Shaping a nanobody against a TXK-like kinase

The target is a TXK-like tyrosine-protein kinase from a bony vertebrate, and the sequence used here may cover just one domain. Its binding site spans helices and loops, combining aromatic and aliphatic side chains with polar and charged ones.

Target sequence: MTRYVLDNQYTSSMGSRFPVKWSPPEVLHFNKFSNKSDVWSFGMLMWEVFSEGKTPFENRSNLEVVEEVTQGGRLYRPHRASAHIYNIMYRCWHERPHGRPSFSELLQIIRLITEEETDT

Starting nanobody (VHH): QVQLVESGGGLVQAGDSLRLSCAASGRLSGILYFGWFRQAPGKERERVASINSRTDSADYADSVKGRFTISRDNAKRTLYLQMNTLKPEDTAVYYCAASDYRLKQYWGQGTQVTVSS

This is the structural model for those sequences.
Amino acid sequence: MTRYVLDNQYTSSMGSRFPVKWSPPEVLHFNKFSNKSDVWSFGMLMWEVFSEGKTPFENRSNLEVVEEVTQGGRLYRPHRASAHIYNIMYRCWHERPHGRPSFSELLQIIRLITEEETDT
Amino acid sequence: QVQLVESGGGLVQAGDSLRLSCAASGRLSGILYFGWFRQAPGKERERVASINSRTDSADYADSVKGRFTISRDNAKRTLYLQMNTLKPEDTAVYYCAASDYRLKQYWGQGTQVTVSS
């Protein structure tokens, strides 16, 4: 995995390193990990894949990202992602965990896309 | 510095309603999320509800959806949790929480809610 330059982590002054730019709000703010927080991270992985390994929020500090995401800001559509693919990753970044697709739903969506490509 | 003080807990019967209040003081401009958490004996602390201070978007744990409502009164600097149709399973210490833009967390001391059948 390409990530995850440690200098992009939100830290206490010296010691804690945390992948702020890849983390959902409930993890960042309240340490609440779940299948749906994993779905957010899956969306980040999709974005990296379709961006050919670019770093999420490359020109932003961790503090800027926390504020921007809290106000609804999200990563842009990668050039290699169709509007449909971008919609999938974007849904993974719903502020509320229950608003994000489940992994079962994601599998179903990906299966449909694969079938459409093979049918053409 | 942010200080949070809960009130409104108590002993009630199943089916009753109860409203918790959290008075917030100090420098609140940097707070991004407020929330209510609870911890029952022998269980891990769990998020009950949270609210985005920038958008007022609220989120709830599945166990309380439709029964509990989080809200804010900015003029009074107060966070509320309206708890309707209380069940014995809601018995816990309830904590008010806040998280700021640096991801520093602030917690109240907690208020006990006991729901008897």

Numbering runs sequentially along each chain, with no antibody numbering scheme. The binder's CDR1 and CDR3 loops lie against the target around H29, F30 and V66, while CDR2 meets target T70, E95 and R96. Each round makes one or more replacements in the working design, the best binder so far. All structures and all gains or losses in binding are computed predictions, untested by experiment.

Round 1 makes the replacement G35K in CDR1, where the glycine only grazes target F30. The variant underperforms the working design by a wide margin in silico, and no reliable binding pose emerges. A long, charged lysine probably fits poorly in a space that held no side chain.

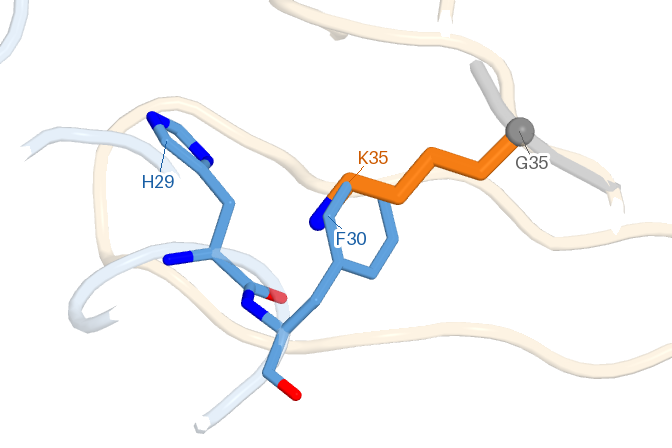
G35K is laid onto the earlier design's pose, with the old residue gray, the new one orange, and target H29 and F30 blue. Only one of the repeated predictions is pictured each time, with dashes for its possible hydrogen bonds; only those that persist from model to model count as bonds in the text.

Round 2 tries D100R in CDR3, at an aspartate in marginal contact with target H29. In silico, it underperforms heavily and cannot be placed on the target with confidence. So slight a contact does not explain the loss, though reversing the charge may disturb the loop.

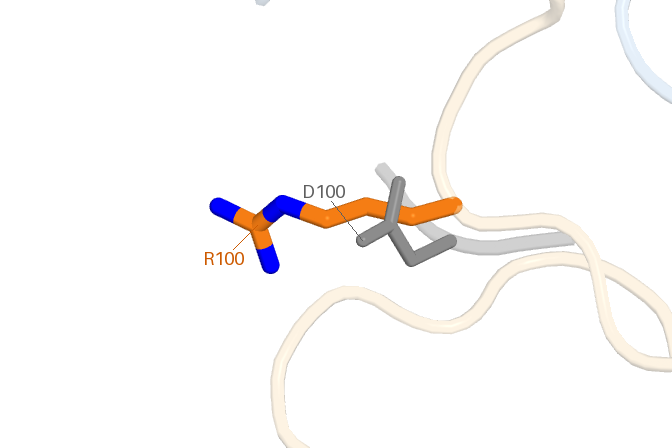
D100R is shown with no target residue near enough to be drawn.

Round 3 pairs N52Q with T55N in CDR2. Binder N52 hydrogen-bonds to the backbone of target T70 and to target E95, against which it also rests, while binder T55 just brushes those residues. The pair greatly underperforms in silico, leaving no dependable pose. Glutamine's extra methylene may push the amide out of hydrogen-bonding position, but T55N could also contribute.

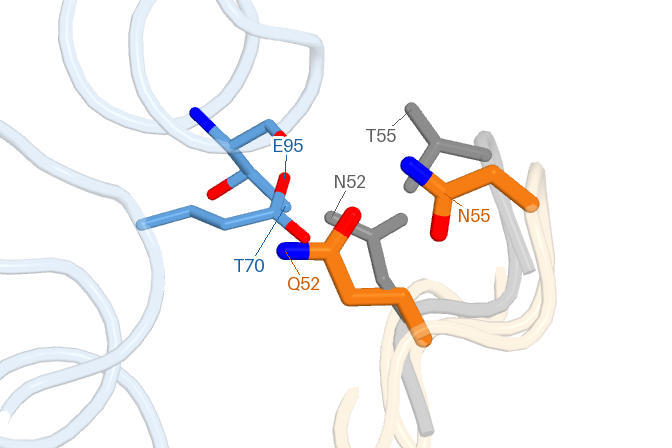
N52Q and T55N appear with target T70 and E95.

Round 4 combines N52K, at the same link to target T70 and E95, with Y101H in CDR3, where the tyrosine leans on target L63. This variant also underperforms severely in silico, and its placement is uncertain. Lysine is longer than asparagine and cannot accept a hydrogen bond, a plausible cause that cannot be separated from Y101H.

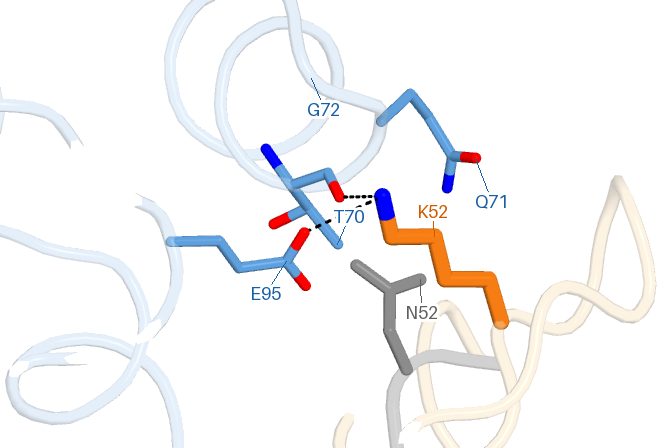
N52K is shown among target T70, Q71, G72 and E95.

Round 5 tests L103V in CDR3. The leucine nestles among target Y10, L28, H29 and V66. Valine underperforms it by far in silico, with no convincing complex. Both are hydrophobic, but valine is shorter and branches nearer the backbone, so it probably cannot fill the same space.

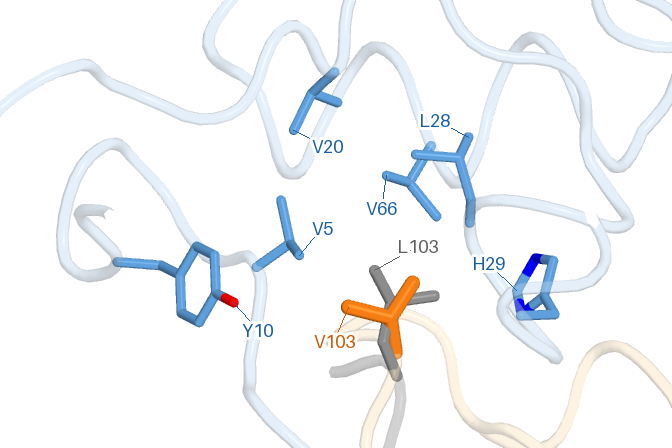
L103V is drawn with target residues including Y10, L28, H29 and V66.

Round 6 joins N52R to A98W. The asparagine bridges target T70 and E95, whereas the CDR3 alanine has no consistent target contact. The result underperforms sharply in silico and lacks a trustworthy pose. Both replacements add bulk, so arginine might crowd the interface or tryptophan might distort the base of CDR3.

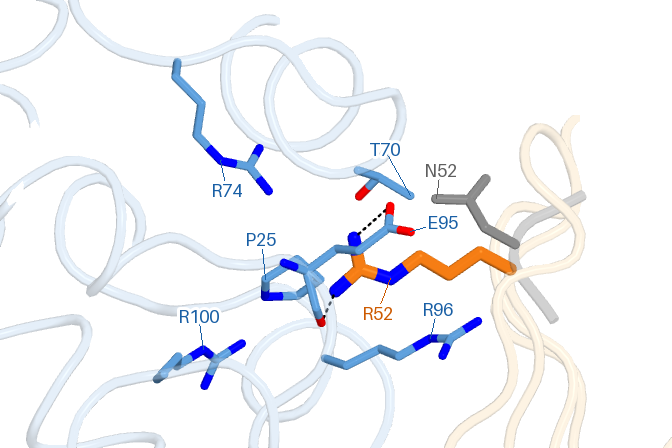
N52R appears with target residues including T70, R74, E95 and R96.

Round 7 introduces S57N in CDR2 and R102K in CDR3. The serine hydrogen-bonds to target E95 and R96, and the arginine lies against target Y10, bonding to it through its own backbone. The variant roughly matches the working design in silico and is not kept. Binder N57 retains the bond to target E95 but not R96, and binder K102 touches target L63 in place of Y10. Both positions seem to allow some similar polar residues, although opposing effects could be cancelling.

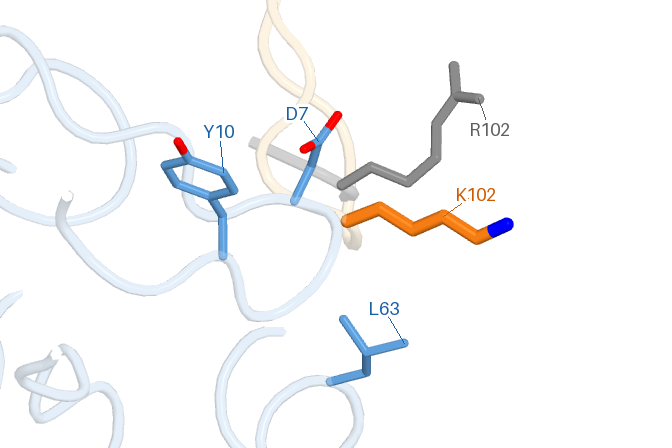
R102K is shown with target D7, Y10 and L63.

Round 8 makes F34L, at a CDR1 residue that skims target F30, together with N52D, at the partner of target T70 and E95. In silico the combination underperforms badly, and no pose is well supported. Aspartate has asparagine's shape, but its side chain lacks a hydrogen-bond donor and may repel target E95. F34L could separately weaken the binder's internal packing.

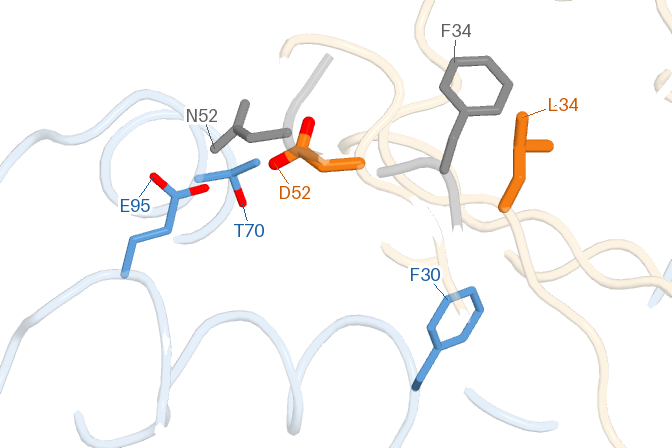
N52D and F34L are drawn with target F30, T70 and E95.

Round 9 applies N52Y alone, replacing the amide that bonds to target T70 and E95. Tyrosine greatly underperforms asparagine in silico and yields no reliable complex. Here the loss belongs to binder position 52 itself, which suggests that this spot needs a compact amide of just the right reach.

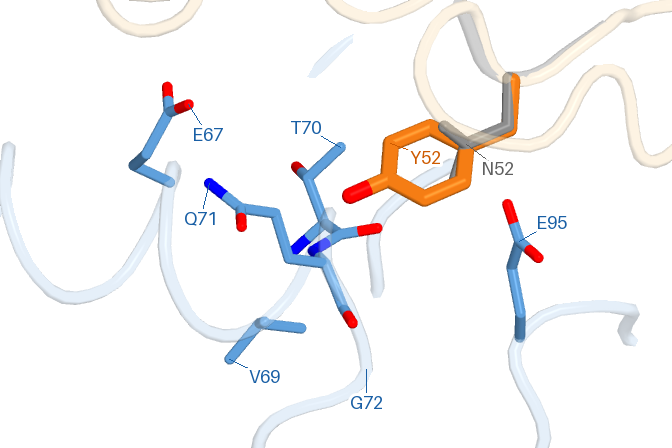
N52Y is laid onto the earlier design's pose, near target residues including T70, Q71 and E95.

Round 10 tests Y101S, removing the CDR3 ring that rests on target L63. The variant outperforms the working design in silico and takes its place. Binder S101 sits against target E67 and hydrogen-bonds to it. A hydroxyl held close to the backbone apparently serves better here than the ring's nonpolar contact did.

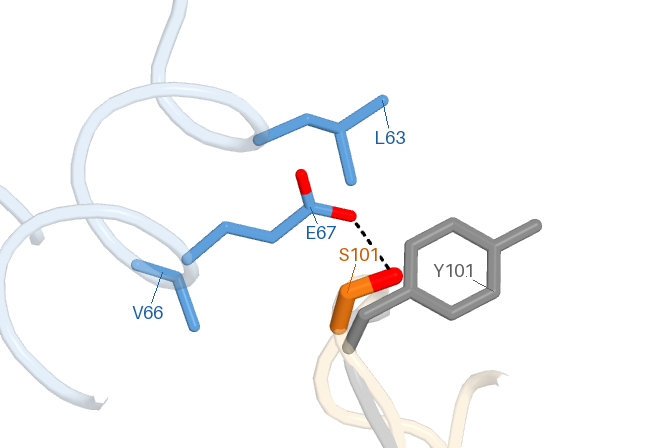
Y101S appears with target L63, V66 and E67.

Round 11 combines N52S and S57D in CDR2. In the working design, both original residues hydrogen-bond to target E95, and the asparagine also bonds to target T70. The pair underperforms by a large margin in silico, with its pose unresolved. Serine may be too short to bridge the gap, and aspartate would bring a negative charge beside the target's glutamate. Either could be responsible.

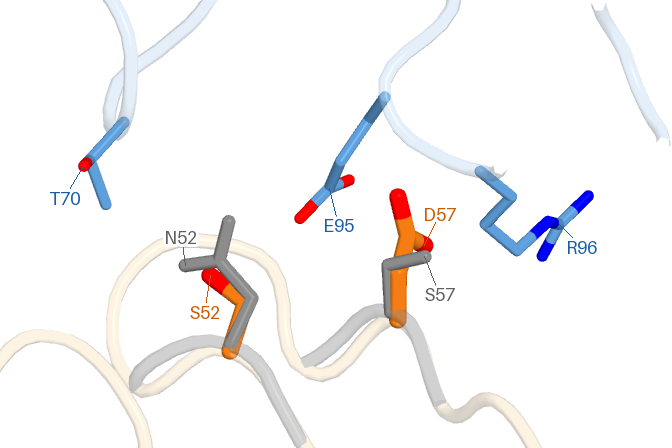
S57D and N52S are laid onto the earlier design's pose beside target T70, E95 and R96.

Round 12 makes Y33M in CDR1 and Q105E in CDR3. The tyrosine contacts target P25, H29 and F30 and hydrogen-bonds to target E95, while the glutamine bonds to the backbone of target H29. Together the replacements outperform the working design in silico, and both are carried forward.

Binder M33 keeps contact with target H29 and F30, and binder E105 and A97 now press against that phenylalanine. CDR2 also adjusts: its T55 gains packing and a hydrogen bond with target E95, while its N52 loses packing there and its S57 loses its bond. Binder D59 leaves target R96. Closer enclosure of target F30 may outweigh these losses, but neither replacement can be credited alone.

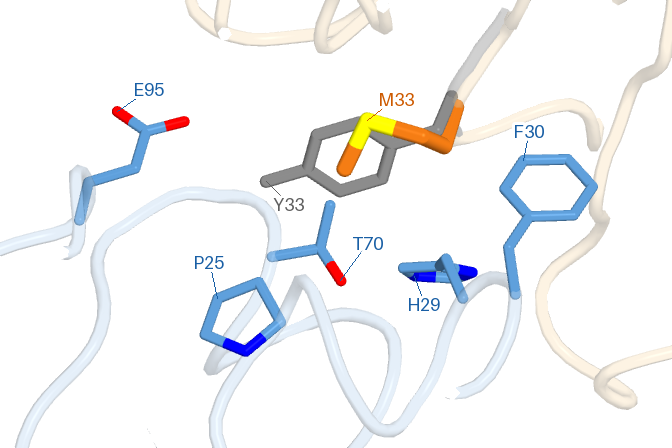
Y33M is shown with target P25, H29, F30, T70 and E95.

Round 13 tries A97S, at the CDR3 alanine now touching target F30. In silico it underperforms drastically, and no credible pose remains. The added hydroxyl is probably costly to bury against an aromatic ring, where a methyl group needs no hydrogen-bond partner.

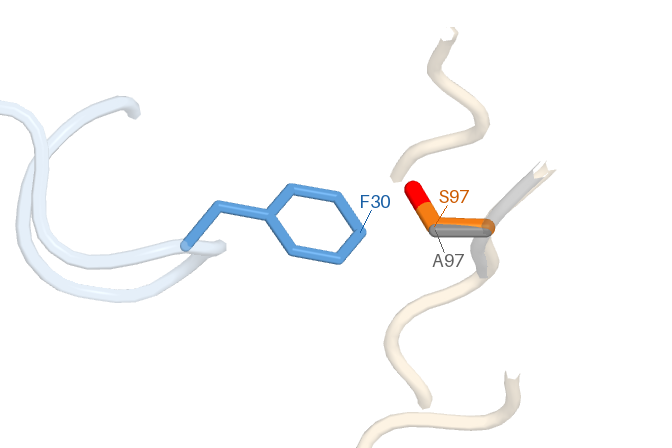
A97S is laid onto the earlier design's pose next to target F30.

Round 14 brings S99E and S101V into CDR3. Binder S99 hydrogen-bonds to target H29 and lies against both it and F30, while binder S101 bonds to target E67. The variant strongly underperforms in silico and has no clear placement. Glutamate may be too large for the close fit, and valine cannot supply the serine's hydrogen bond, but their shares of the loss are unknown.

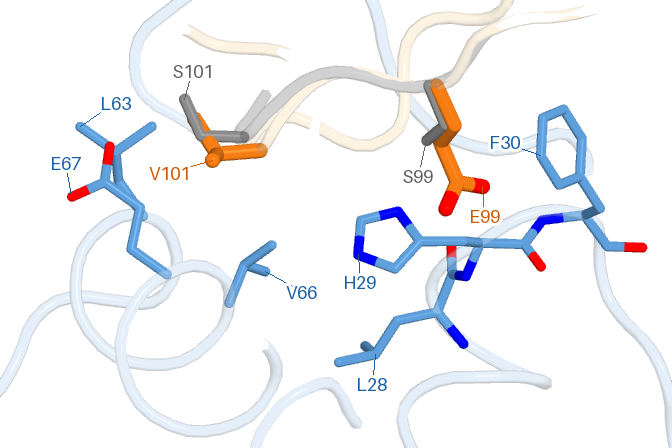
S99E and S101V are laid onto the earlier design's pose, with target residues including H29, F30 and E67.

Round 15 pairs S57T with A58D in CDR2. By now the serine only brushes target E95 and R96, and the alanine scarcely reaches the latter. This pair outperforms the working design in silico and is kept. Binder T57 hydrogen-bonds to target E95 and rests against both it and R96. Binder D58 forms a salt bridge with target R96 and also bonds to it through its own backbone. Threonine's methyl group and aspartate's complementary charge plausibly tighten this edge of the interface, though neither is tested alone.

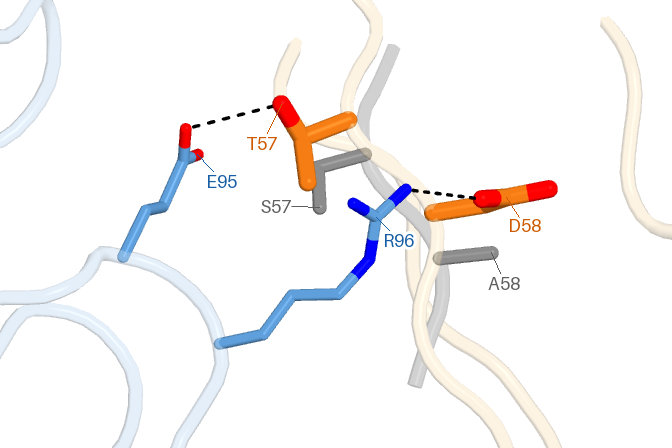
S57T and A58D appear with target E95 and R96.

Round 16 tests L32M in CDR1, where the leucine lies across target H29, V66, E67 and T70. Methionine performs about equally in silico, so leucine stays. Binder M32 loses target V66 but keeps the other contacts, suggesting that a flexible nonpolar chain can cover much the same surface.

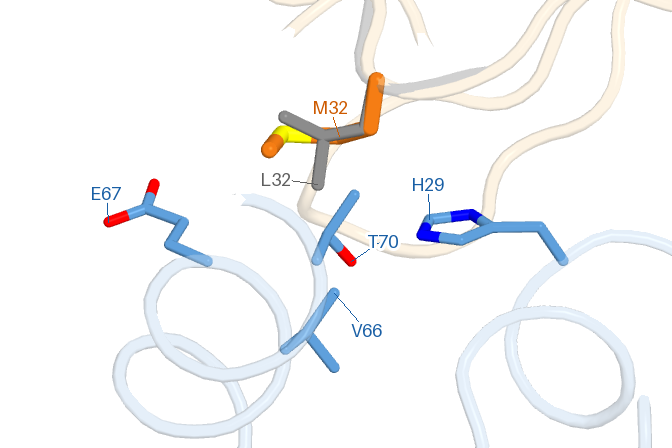
L32M is drawn with target H29, V66, E67 and T70.

Round 17 combines L32I, on that same surface, with T57S, at the threonine engaging target E95 and R96. The variant underperforms steeply in silico, without a dependable pose. Isoleucine branches nearer the backbone than leucine or methionine and may fit poorly. Earlier working designs accommodated serine at position 57, which points toward L32I, but losing the threonine could also matter.

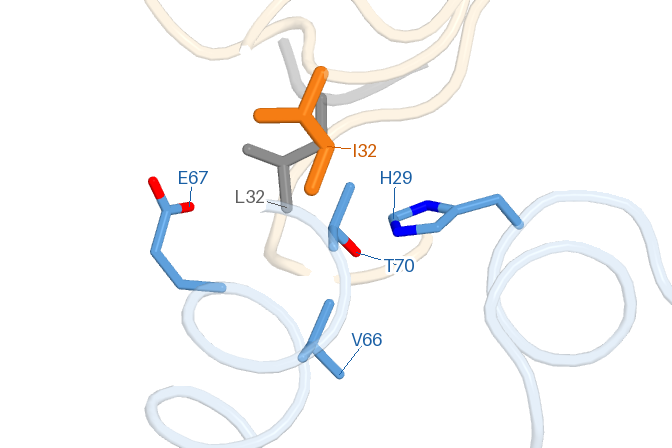
L32I is drawn with target H29, V66, E67 and T70.

The best design overall comes from round 15 and carries Y33M, S57T, A58D, Y101S and Q105E. It far outperforms the starting nanobody in silico, and its interface is predicted with confidence.

Final sequence: QVQLVESGGGLVQAGDSLRLSCAASGRLSGILMFGWFRQAPGKERERVASINSRTDTDDYADSVKGRFTISRDNAKRTLYLQMNTLKPEDTAVYYCAASDSRLKEYWGQGTQVTVSS

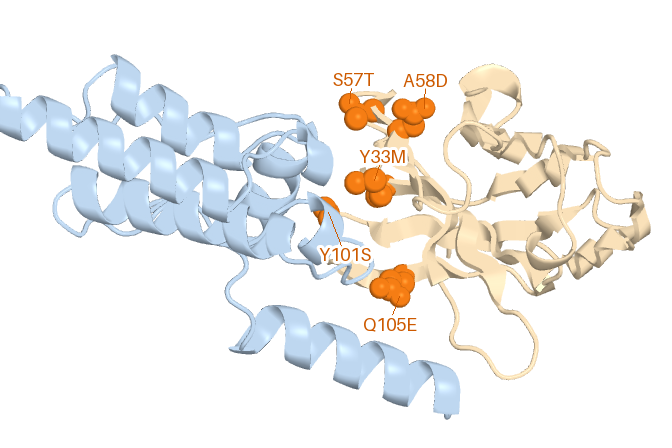
The final complex shows the target in pale blue and the binder in pale orange, with side chains that differ from the start as orange spheres.

Against this target, the predictions favor a close, largely nonpolar fit around H29 and F30. Binder M33, F37, A97, S99, E105 and W107 surround the phenylalanine, with S99 also hydrogen-bonding to the histidine. Nearby, binder L103 covers target L28 and V66, position 32 suits leucine or methionine, and serine at 101 offers a small hydrogen-bond donor to target E67.

On the polar side, the predictions favor asparagine at binder position 52 to bridge target T70 and E95, threonines at 55 and 57 to bond with that glutamate, and aspartate at 58 opposite target R96. They argue against replacing binder N52, since every variant lacking it fares far worse, although only tyrosine is tested alone. They also disfavor long basic side chains at binder positions 35 and 100, a shorter one at 103, and a hydroxyl at 97.